A surface that mixes opposite charges with exposed aromatic rings poses a problem of placement: a binder must bring acids to its arginines, bases to its carboxylates and nonpolar groups to its rings, all at close quarters. This site on a bacterial carbonic anhydrase is such a surface, and the binder is a nanobody. All structures and changes in binding described here are computed by a model that judges predicted interfaces, and none is measured.

Target sequence: MTNINELLQGFHRFRLKNFEPNRELFNQLAMKGQTPRTLLIGCSDSRVDPAILTDSAPGALFVIRNVANLIPPCETGGRYHGTSAAVEYAVCNLEVDNIIVLGHSRCGGINALLEGYGANNEGEGYIAPWVQIAAPARDEVLRRWPDASREFKQRACERAGVRVSLTNLMTFPFIRQRVEAGSLRLYGWYYDLENGELMQYDPDKDRFYDMYFGPIPVDAG

Starting nanobody: DVQLVESGGGLVQPGGSLRLSCAASGFTSSMYVMGWFRQAPGKEREFIGAIELKSGSTFYAVSVKGRFTISRDNSKNTLYLQMNSLRPEDTAVYYCAAGKELDGIGDLYARYWGQGTLVTVSS

The two are predicted to dock like this:
């Protein structure tokens, strides 16, 4: 339940709890610029804020957020390529060392794709053509699991969508060159909203596996 | 941790029926799906069917659809595979599996596996 006044009160708390105690950090960022080592591409979903999920300080991450954490293939033509422009800035200007594509469970964009958005392009607005970036993920899941439950298909497609974005990143020459030279690494992550758990993509085995972090202390107050 | 123990395998004649059980312990909320796989000698592991733990929805491989039925005990934690109209090609070791998924992007995957129970369909 958040109205504009609640957001303004939150900014006041930010000033007191974060800005003033860390004024030197914020001044250094303003005067010397940002030097993140990681580009994180995540979903616009309000439940999966990258800085919160990774407990990251200001300046640690360069962040792209869009519907379903998608990266289109490298294209010629068109004029207003917000996601691709941000990728170029992160890799070429900021010279990040890592790119993470962060997918998540219960993704509305993947749900739209599975419900048939974009299969017929007429009158669909912006979401339908956008989620078609992950059509290869949908097609693979439906081919392998034609009779699987909707829930199973959803989760499988969410993970396969991360792989599609990783594949599309390699269609950018400035990314491919650095990855092949060993100066840039790509990661695929998948966050389980319900359980607070993270999976990582293994490109050698072409699957996701759970990341183990140890037990959560009960008295971590 | 989660442990899965299969039982109920054995020798059965073609056209017969057999019911496999999978007792699960250590269940966590991270498990979304349980299912059955089989592996015949010299062949790759094959998906048989699965059940969504929250909704109860089931789905099956084409090779067994209509012949095999998956169910759960109302008291939870036990998964069943009812196999009817058995054929010699159903001969395999049957495995119970569970996890967030039963499918990797390029390979079959489940976080937890049982030891397997042998089913032999032979005259």
């Amino acid at each position: 339940m958040t109205n504009i006044n609640e957001l303004l009160q939150g900014f006041h708390r930010f000033r007191l709890k974060n800005f003033e105690p860390n004024r030197e950090l914020f001044n250094q960022l303003a005067m010397k610029g940002q030097t993140p080592r990681t580009l994180l591409i995540g979903c616009s979903d309000s439940r999966v804020d990258p800085a919160i999920l990774t407990d990251s300080a200001p300046g640690a991450l360069f962040v792209i957020r869009n519907v379903a954490n998608l990266i289109p293939p490298c294209e010629t033509g068109g004029r207003y390529h917000g996601t691709s422009a941000a990728v170029e800035y992160a890799v070429c200007n900021l010279e990040v060392d890592n790119i993470i594509v962060l997918g998540h469970s219960r993704c509305g964009g993947i749900n739209a794709l599975l419900e048939g958005y974009g299969a017929n392009n007429e009158g669909e607005g912006y979401i339908a053509p956008w989620v078609q970036i992950a059509a290869p993920a949908r097609d693979e899941v439906l081919r392998r699991w034609p009779d699987a439950s909707r829930e199973f298909k959803q989760r499988a497609c969410e993970r396969a969508g991360v792989r599609v974005s990783l594949t599309n990143l390699m269609t950018f020459p400035f990314i491919r060159q650095r990855v092949e030279a060993g100066s840039l690494r790509l990661y695929g992550w998948y966050y389980d909203l319900e359980n607070g758990e993270l999976m990582q993509y293994d490109p050698d085995k072409d699957r996701f596996y759970d990341m183990y972090f140890g037990p959560i202390p009960v008295d971590a107050g | 941790d989660v442990q899965l123990v299969e039982s109920g395998g054995g020798l059965v004649q073609p056209g017969g029926s057999l019911r496999l059980s999978c007792a699960a312990s250590g269940f966590t909320s991270s498990m979304y799906v349980m299912g059955w796989f089989r592996q015949a000698p010299g062949k790759e592991r094959e998906f048989i069917g699965a059940i969504e733990l929250k909704s109860g929805s089931t789905f099956y491989a084409v090779s067994v659809k209509g012949r095999f039925t998956i169910s759960r005990d109302n008291s939870k934690n036990t998964l069943y595979l009812q196999m009817n109209s058995l054929r010699p090609e159903d001969t395999a070791v049957y495995y119970c599996a569970a996890g967030k998924e039963l499918d990797g992007i390029g390979d079959l995957y489940a976080r937890y596996w049982g030891q397997g129970t042998l089913v032999t369909v032979s005259s």

Numbering is sequential along each chain, with no antibody scheme, so any residue numbered above 123 belongs to the target. Target helices supply the basic R144, R155 and R159 and the ring of F152, with W145 in an adjoining loop. Strands and a loop present the acidic D192, E194, E197 and D210.

The first round makes S30Y/S55Y in the starting nanobody. S30, in CDR1, hydrogen-bonds to target E197, and S55, in CDR2, to E151. The pair is expected to hurt greatly. The model cannot place this variant with confidence, so its contacts are unknown. Large rings may not fit where the serines sit, but neither substitution can be blamed alone.

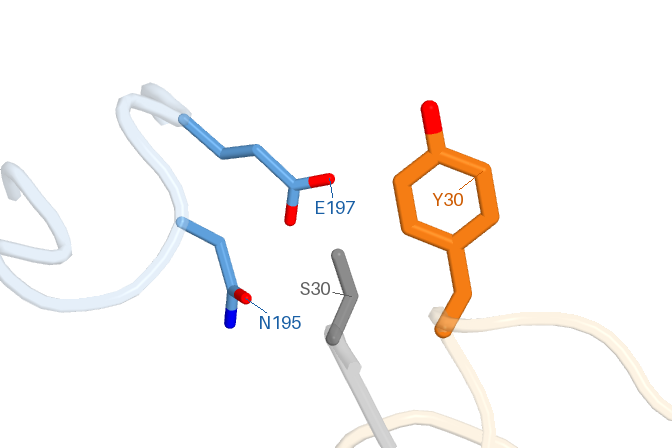
S30Y is shown near target N195 and E197, with the old side chain gray, the new one orange and target residues blue. Each close-up shows one of several predicted models, with close polar atoms joined by dashes; the text counts only contacts that most of the models share.

Again from the start, E101D shortens a CDR3 acid that lies against target R159 and forms a salt bridge with it. This is expected to help, and the variant becomes the best design so far. D101 keeps those contacts and also pairs with R155, although some backbone hydrogen bonds elsewhere are lost. The shorter chain probably holds its carboxylate where both arginines can share it.

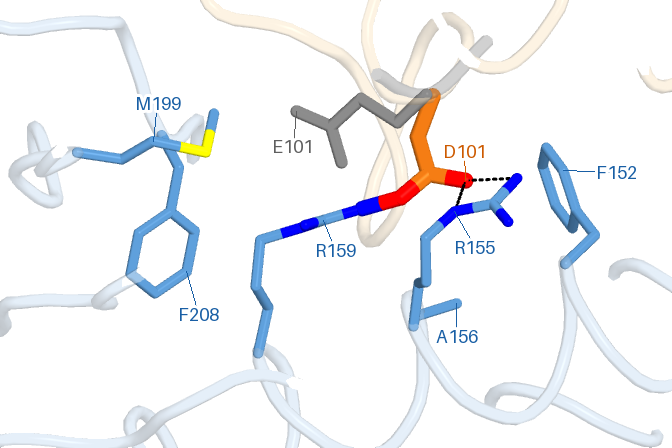
E101D is shown with target F152, R155 and R159.

On that background, K54R/K100R exchanges lysines for arginines. K54 in CDR2 pairs with target E194, while K100 in CDR3 pairs with D192 and E197 and hydrogen-bonds through its backbone to R155. By the model, the variant is more likely to bind, and both substitutions are carried forward. R54 still pairs with E194 but approaches the like charge of target R106. R100 retains the lysine's partners, rests against D192 and adds a salt bridge to D210. Its broad guanidinium may suit the acid cluster, though the round does not separate the substitutions.

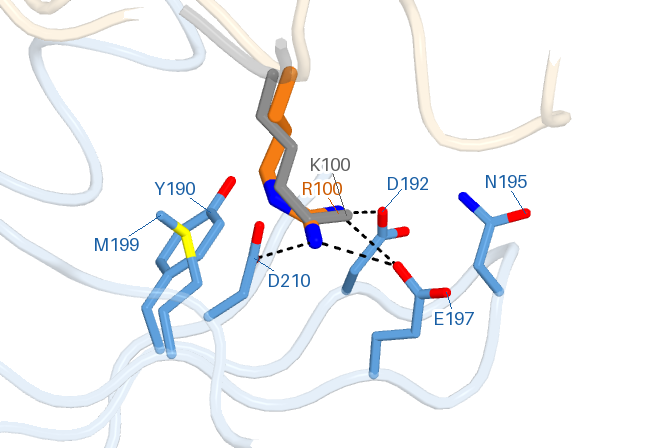
K100R is shown among target D192, E197 and D210.

Y32N replaces a CDR1 tyrosine that lies against target R155 and D192 and hydrogen-bonds to D192 and N195. The model finds this variant far less likely to bind. N32 only grazes R155, and the backbone bond from binder R100 to R155 disappears. Asparagine is polar, but it seems too short to stand in for the ring and its hydroxyl.

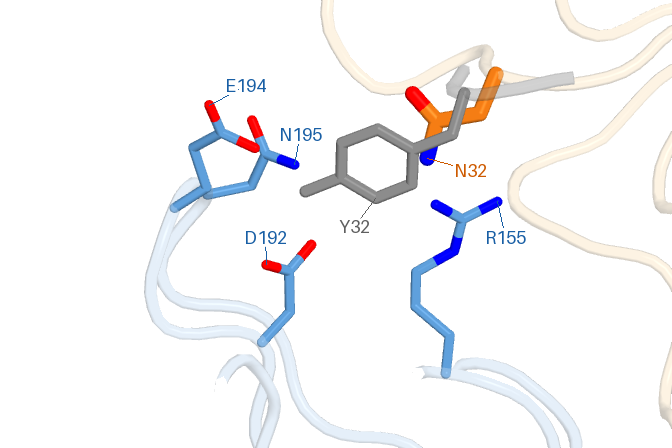
Y32N is shown with target R155, D192, E194 and N195.

R100E reverses the charge of the binder residue that pairs with target D192, E197 and D210. It is expected to hurt severely. No reliable arrangement of the complex emerges, and repulsion between the new carboxylate and the target's acids is the likely cause.

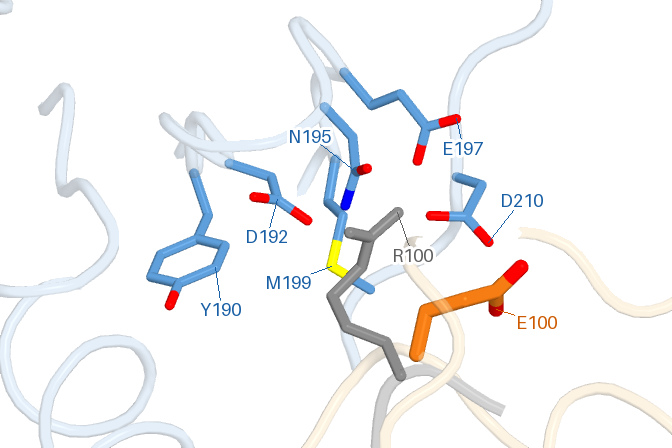
R100E, laid onto the earlier design's pose, is shown with target D192, E197 and D210.

Y32R puts a positive charge in place of the ring that touches target R155 and D192. By the model, binding becomes much less likely. R32 forms salt bridges with D192 and E194 but sits close to the positive R155, and binder S29 and S55 lose their hydrogen bonds to N195 and E151. The new ion pairs apparently cannot repay the lost ring and the nearby like charge.

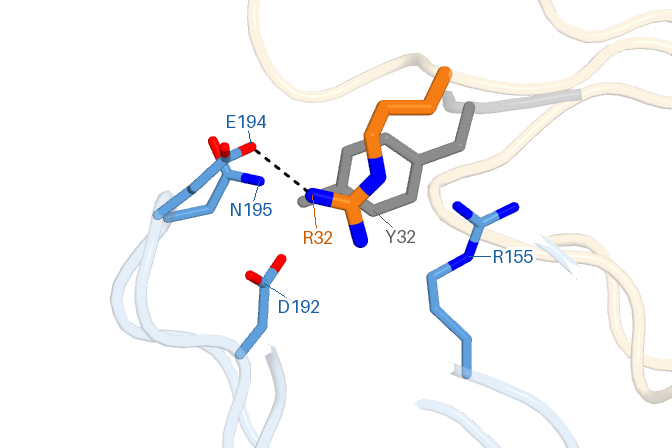
Y32R is shown beside target R155, D192 and E194.

F59P alters a CDR2 phenylalanine that covers target D147, A148, S149 and F152. The substitution is expected to hurt badly, and the model gives no trustworthy placement for the variant. Proline removes the aromatic surface and may also distort the backbone, since it lacks an amide hydrogen and restricts rotation.

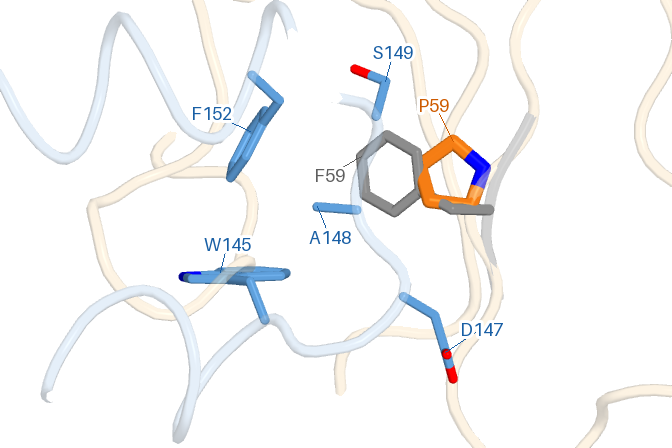
F59P, laid onto the earlier design's pose, is shown with target D147, A148, S149 and F152.

R100K/L108E changes the arginine in the target's acid cluster together with a CDR3 leucine whose backbone hydrogen-bonds to target R207. The model rates the pair less likely to bind, and it is set aside. K100 pairs with D192 and E197 but not D210, E108 makes no lasting contact, and binder I105 comes away from A160 and R163. An acid without a partner may be costly, but its effect cannot be separated from the lysine's.

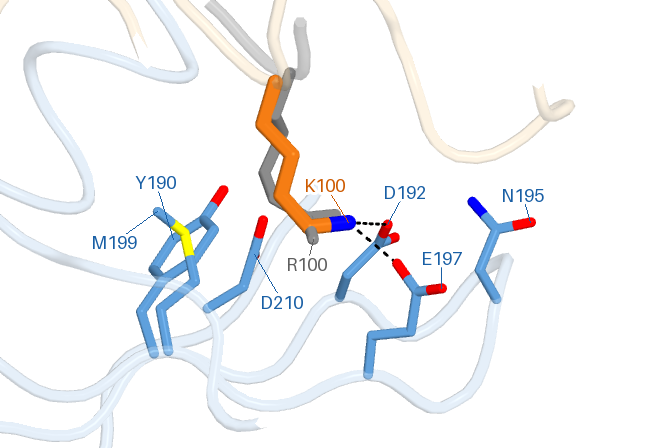
R100K is shown with target D192, E197, M199 and D210.

R100Y offers a neutral ring where arginine pairs with target D192, E197 and D210. This is expected to hurt greatly. Y100 fits against R155, R159, Y190, D192 and M199 and hydrogen-bonds to Y190, but the position's salt bridges are gone, as is the one from binder E52 to R155. Extensive packing seems a poor replacement for positive charge here.

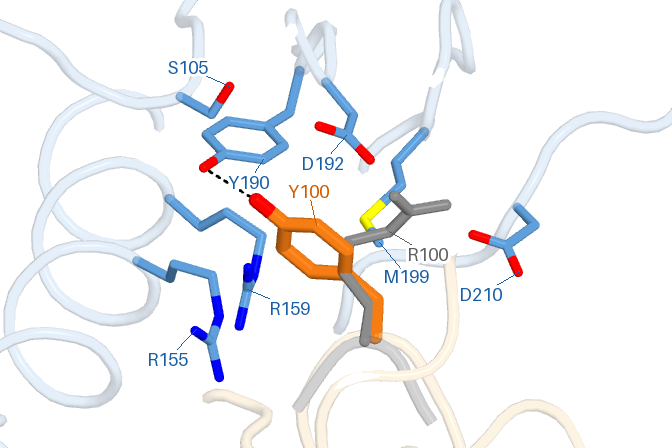
R100Y is shown among target R155, R159, Y190, D192 and M199.

Y32W enlarges the CDR1 ring, which lies on target R155 and D192 and hydrogen-bonds to D192 and N195. The variant is far less likely to bind, by the model. W32 preserves the packing partners and loses the hydrogen bonds. Aromatic character alone thus appears insufficient, either because the hydroxyl matters or because the indole is too bulky.

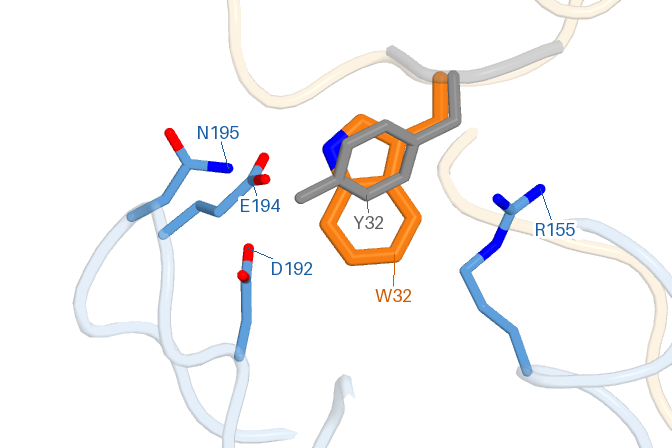
Y32W is shown with target R155, D192 and N195.

Y32S/Y109F trims that same tyrosine and removes the hydroxyl from another, in CDR3, which rests on target R207 and Y209. Together they are expected to hurt severely, and the predicted complex is too uncertain to show contacts. The earlier rounds cast suspicion on Y32S, while the effect of Y109F alone remains unknown.

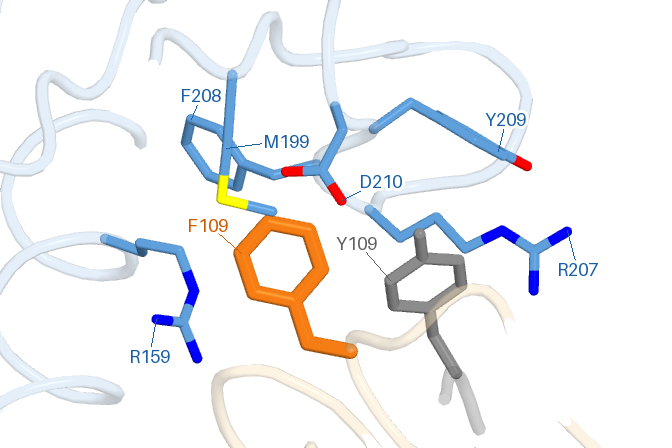
Y109F, laid onto the earlier design's pose, is shown with target R207, Y209 and D210.

S29V/F59S replaces a CDR1 serine that hydrogen-bonds to target N195 and the phenylalanine covering D147, A148, S149 and F152. By the model, this design is much less likely to bind. V29 scarcely reaches N195, S59 touches only W145, and binder E52 loses its salt bridge to R155 while gaining other contacts. Loss of the ring would fit the F59P result, although the missing serine bond may contribute.

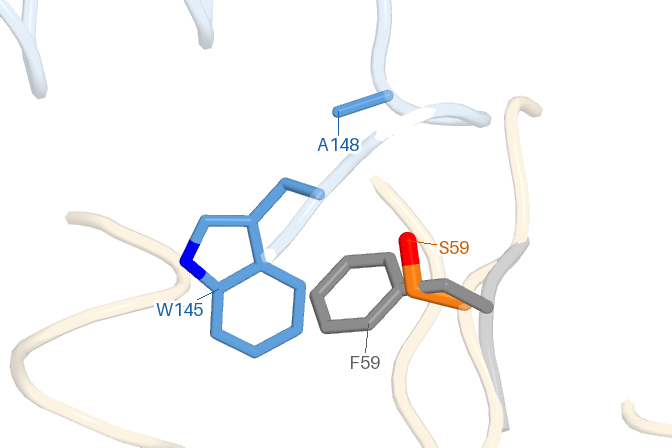
F59S is shown with target W145 and A148, with the old binder laid onto the new pose.

The best design so far still carries K54R/K100R/E101D. G106E adds an acidic side chain to a CDR3 glycine whose backbone hydrogen-bonds to target R144. It is expected to help and is kept. E106 lies against W145 and hydrogen-bonds to it, and the nanobody shifts on the target. Binder D103 gains a salt bridge to R159 and R54 gains one to E151, while Y32 leaves D192 and framework F47 leaves W145. The benefit may come from the new side chain's contacts, the altered seating or both.

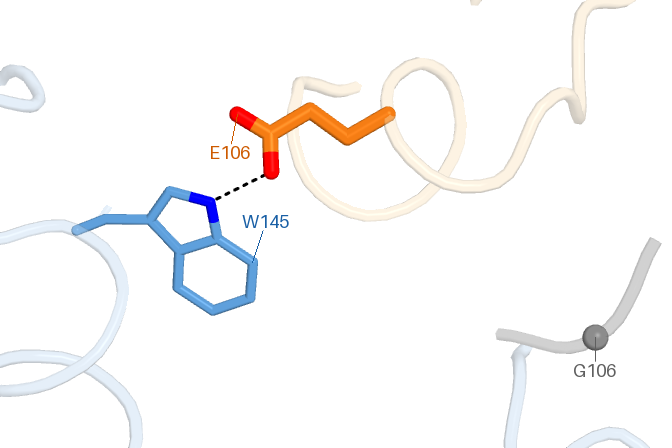
G106E is shown with target W145, with the old binder laid onto the new pose.

G99L/R100K changes neighbours in CDR3. G99 has no persistent target contact, while R100 pairs with D192, E197 and D210 and touches M199. The model finds the variant more likely to bind, making it the best design so far. L99 also makes no steady contact, and K100 pairs with D192 and E197. Binder E106 trades its hydrogen bond to W145 for a salt bridge to R144, and I105 settles against W145. Leucine may shape the loop, but the contacts do not clearly explain the gain, and neither substitution is tested alone.

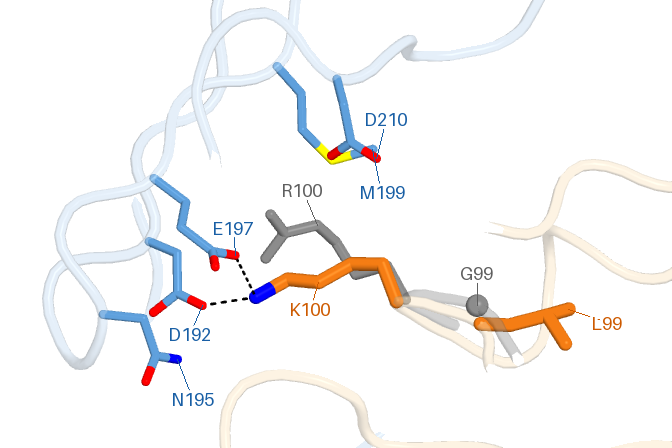
G99L/R100K is shown with target D192, E197, M199 and D210.

From this design, Y32W/L102R replaces the tyrosine, which now lies on target R155 and hydrogen-bonds to E194, and a CDR3 leucine set against W145 and F152. The combination is expected to hurt. W32 touches R155 and D192 without a hydrogen bond. R102 keeps contact with both rings and reaches A148, while binder F59 loses D147 and A148. The absent hydroxyl, or crowding of F59 by the arginine, could account for the decline.

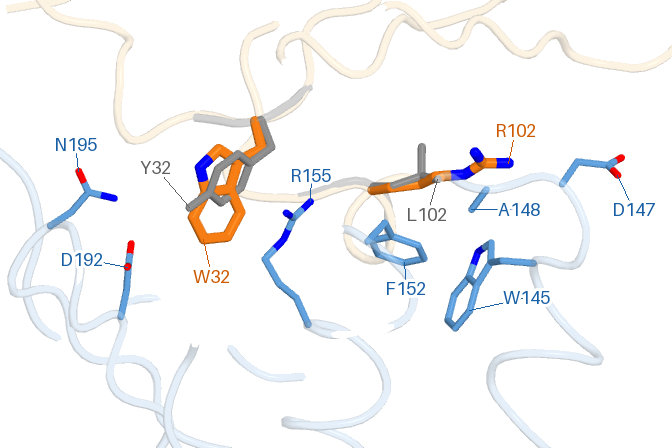
Y32W/L102R is shown with target W145, A148, F152, R155 and D192.

S30R/Y32T changes the serine that touches target N195 and hydrogen-bonds to E197, along with the tyrosine that contacts R155 and E194. By the model, the result is far less likely to bind. R30 forms a salt bridge with E197, but T32 hardly meets R155, the nanobody shifts, and K100 exchanges D192 for D210. Loss of the tyrosine is the likelier cause, though it is not isolated here.

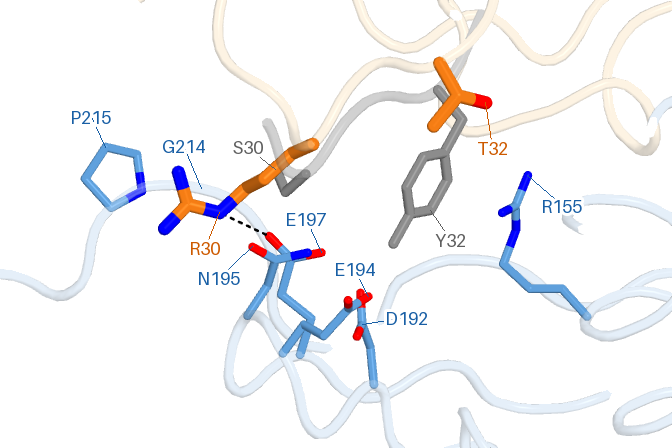
S30R/Y32T is shown with target R155, D192, E194, N195 and E197.

The best design overall comes from the G99L/R100K round. Because position 100 has returned to lysine, it differs from the start by K54R/G99L/E101D/G106E. Its interface is predicted with confidence, and by the model it is far more likely to bind than the starting nanobody.

Final sequence: DVQLVESGGGLVQPGGSLRLSCAASGFTSSMYVMGWFRQAPGKEREFIGAIELRSGSTFYAVSVKGRFTISRDNSKNTLYLQMNSLRPEDTAVYYCAALKDLDGIEDLYARYWGQGTLVTVSS

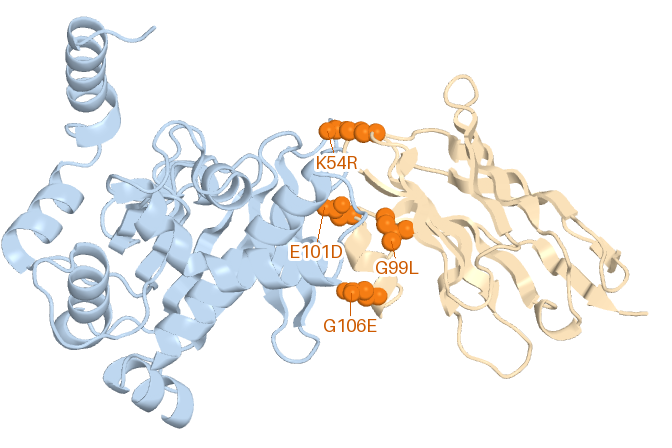
The whole final complex is shown with the target pale blue, the binder pale orange and the side chains that differ from the start as orange spheres.

The predictions favor a CDR3 that matches the target's charges patch by patch. Acids face the basic helices, with a short aspartate at binder position 101 pairing with R155 and R159, D103 with R159, and E106 with R144. Position 100 calls for a positive side chain facing target D192 and E197, and both lysine and arginine appear in improved designs. Binder D107 pairs with target R207, and R111 with E197 and D210, though these positions, like 103, are never varied. The case for arginine at 54 is uncertain, since it ends with no salt bridge and lies near target R106.

Around these charges, the predictions favor tyrosine at binder position 32, with its ring on R155 and its hydroxyl available to nearby polar groups, and phenylalanine at 59 over the D147 and A148 loop. In the best design, L102 covers target W145 and F152, I105 touches W145, and Y109 lies on R207 and Y209. The model disfavors an acid or a neutral ring at 100, every tested variant that replaces Y32 or F59, and the pair of bulky rings at 30 and 55. An added salt bridge or broader packing is not expected to help when it costs the tyrosine at 32 or the positive charge at 100.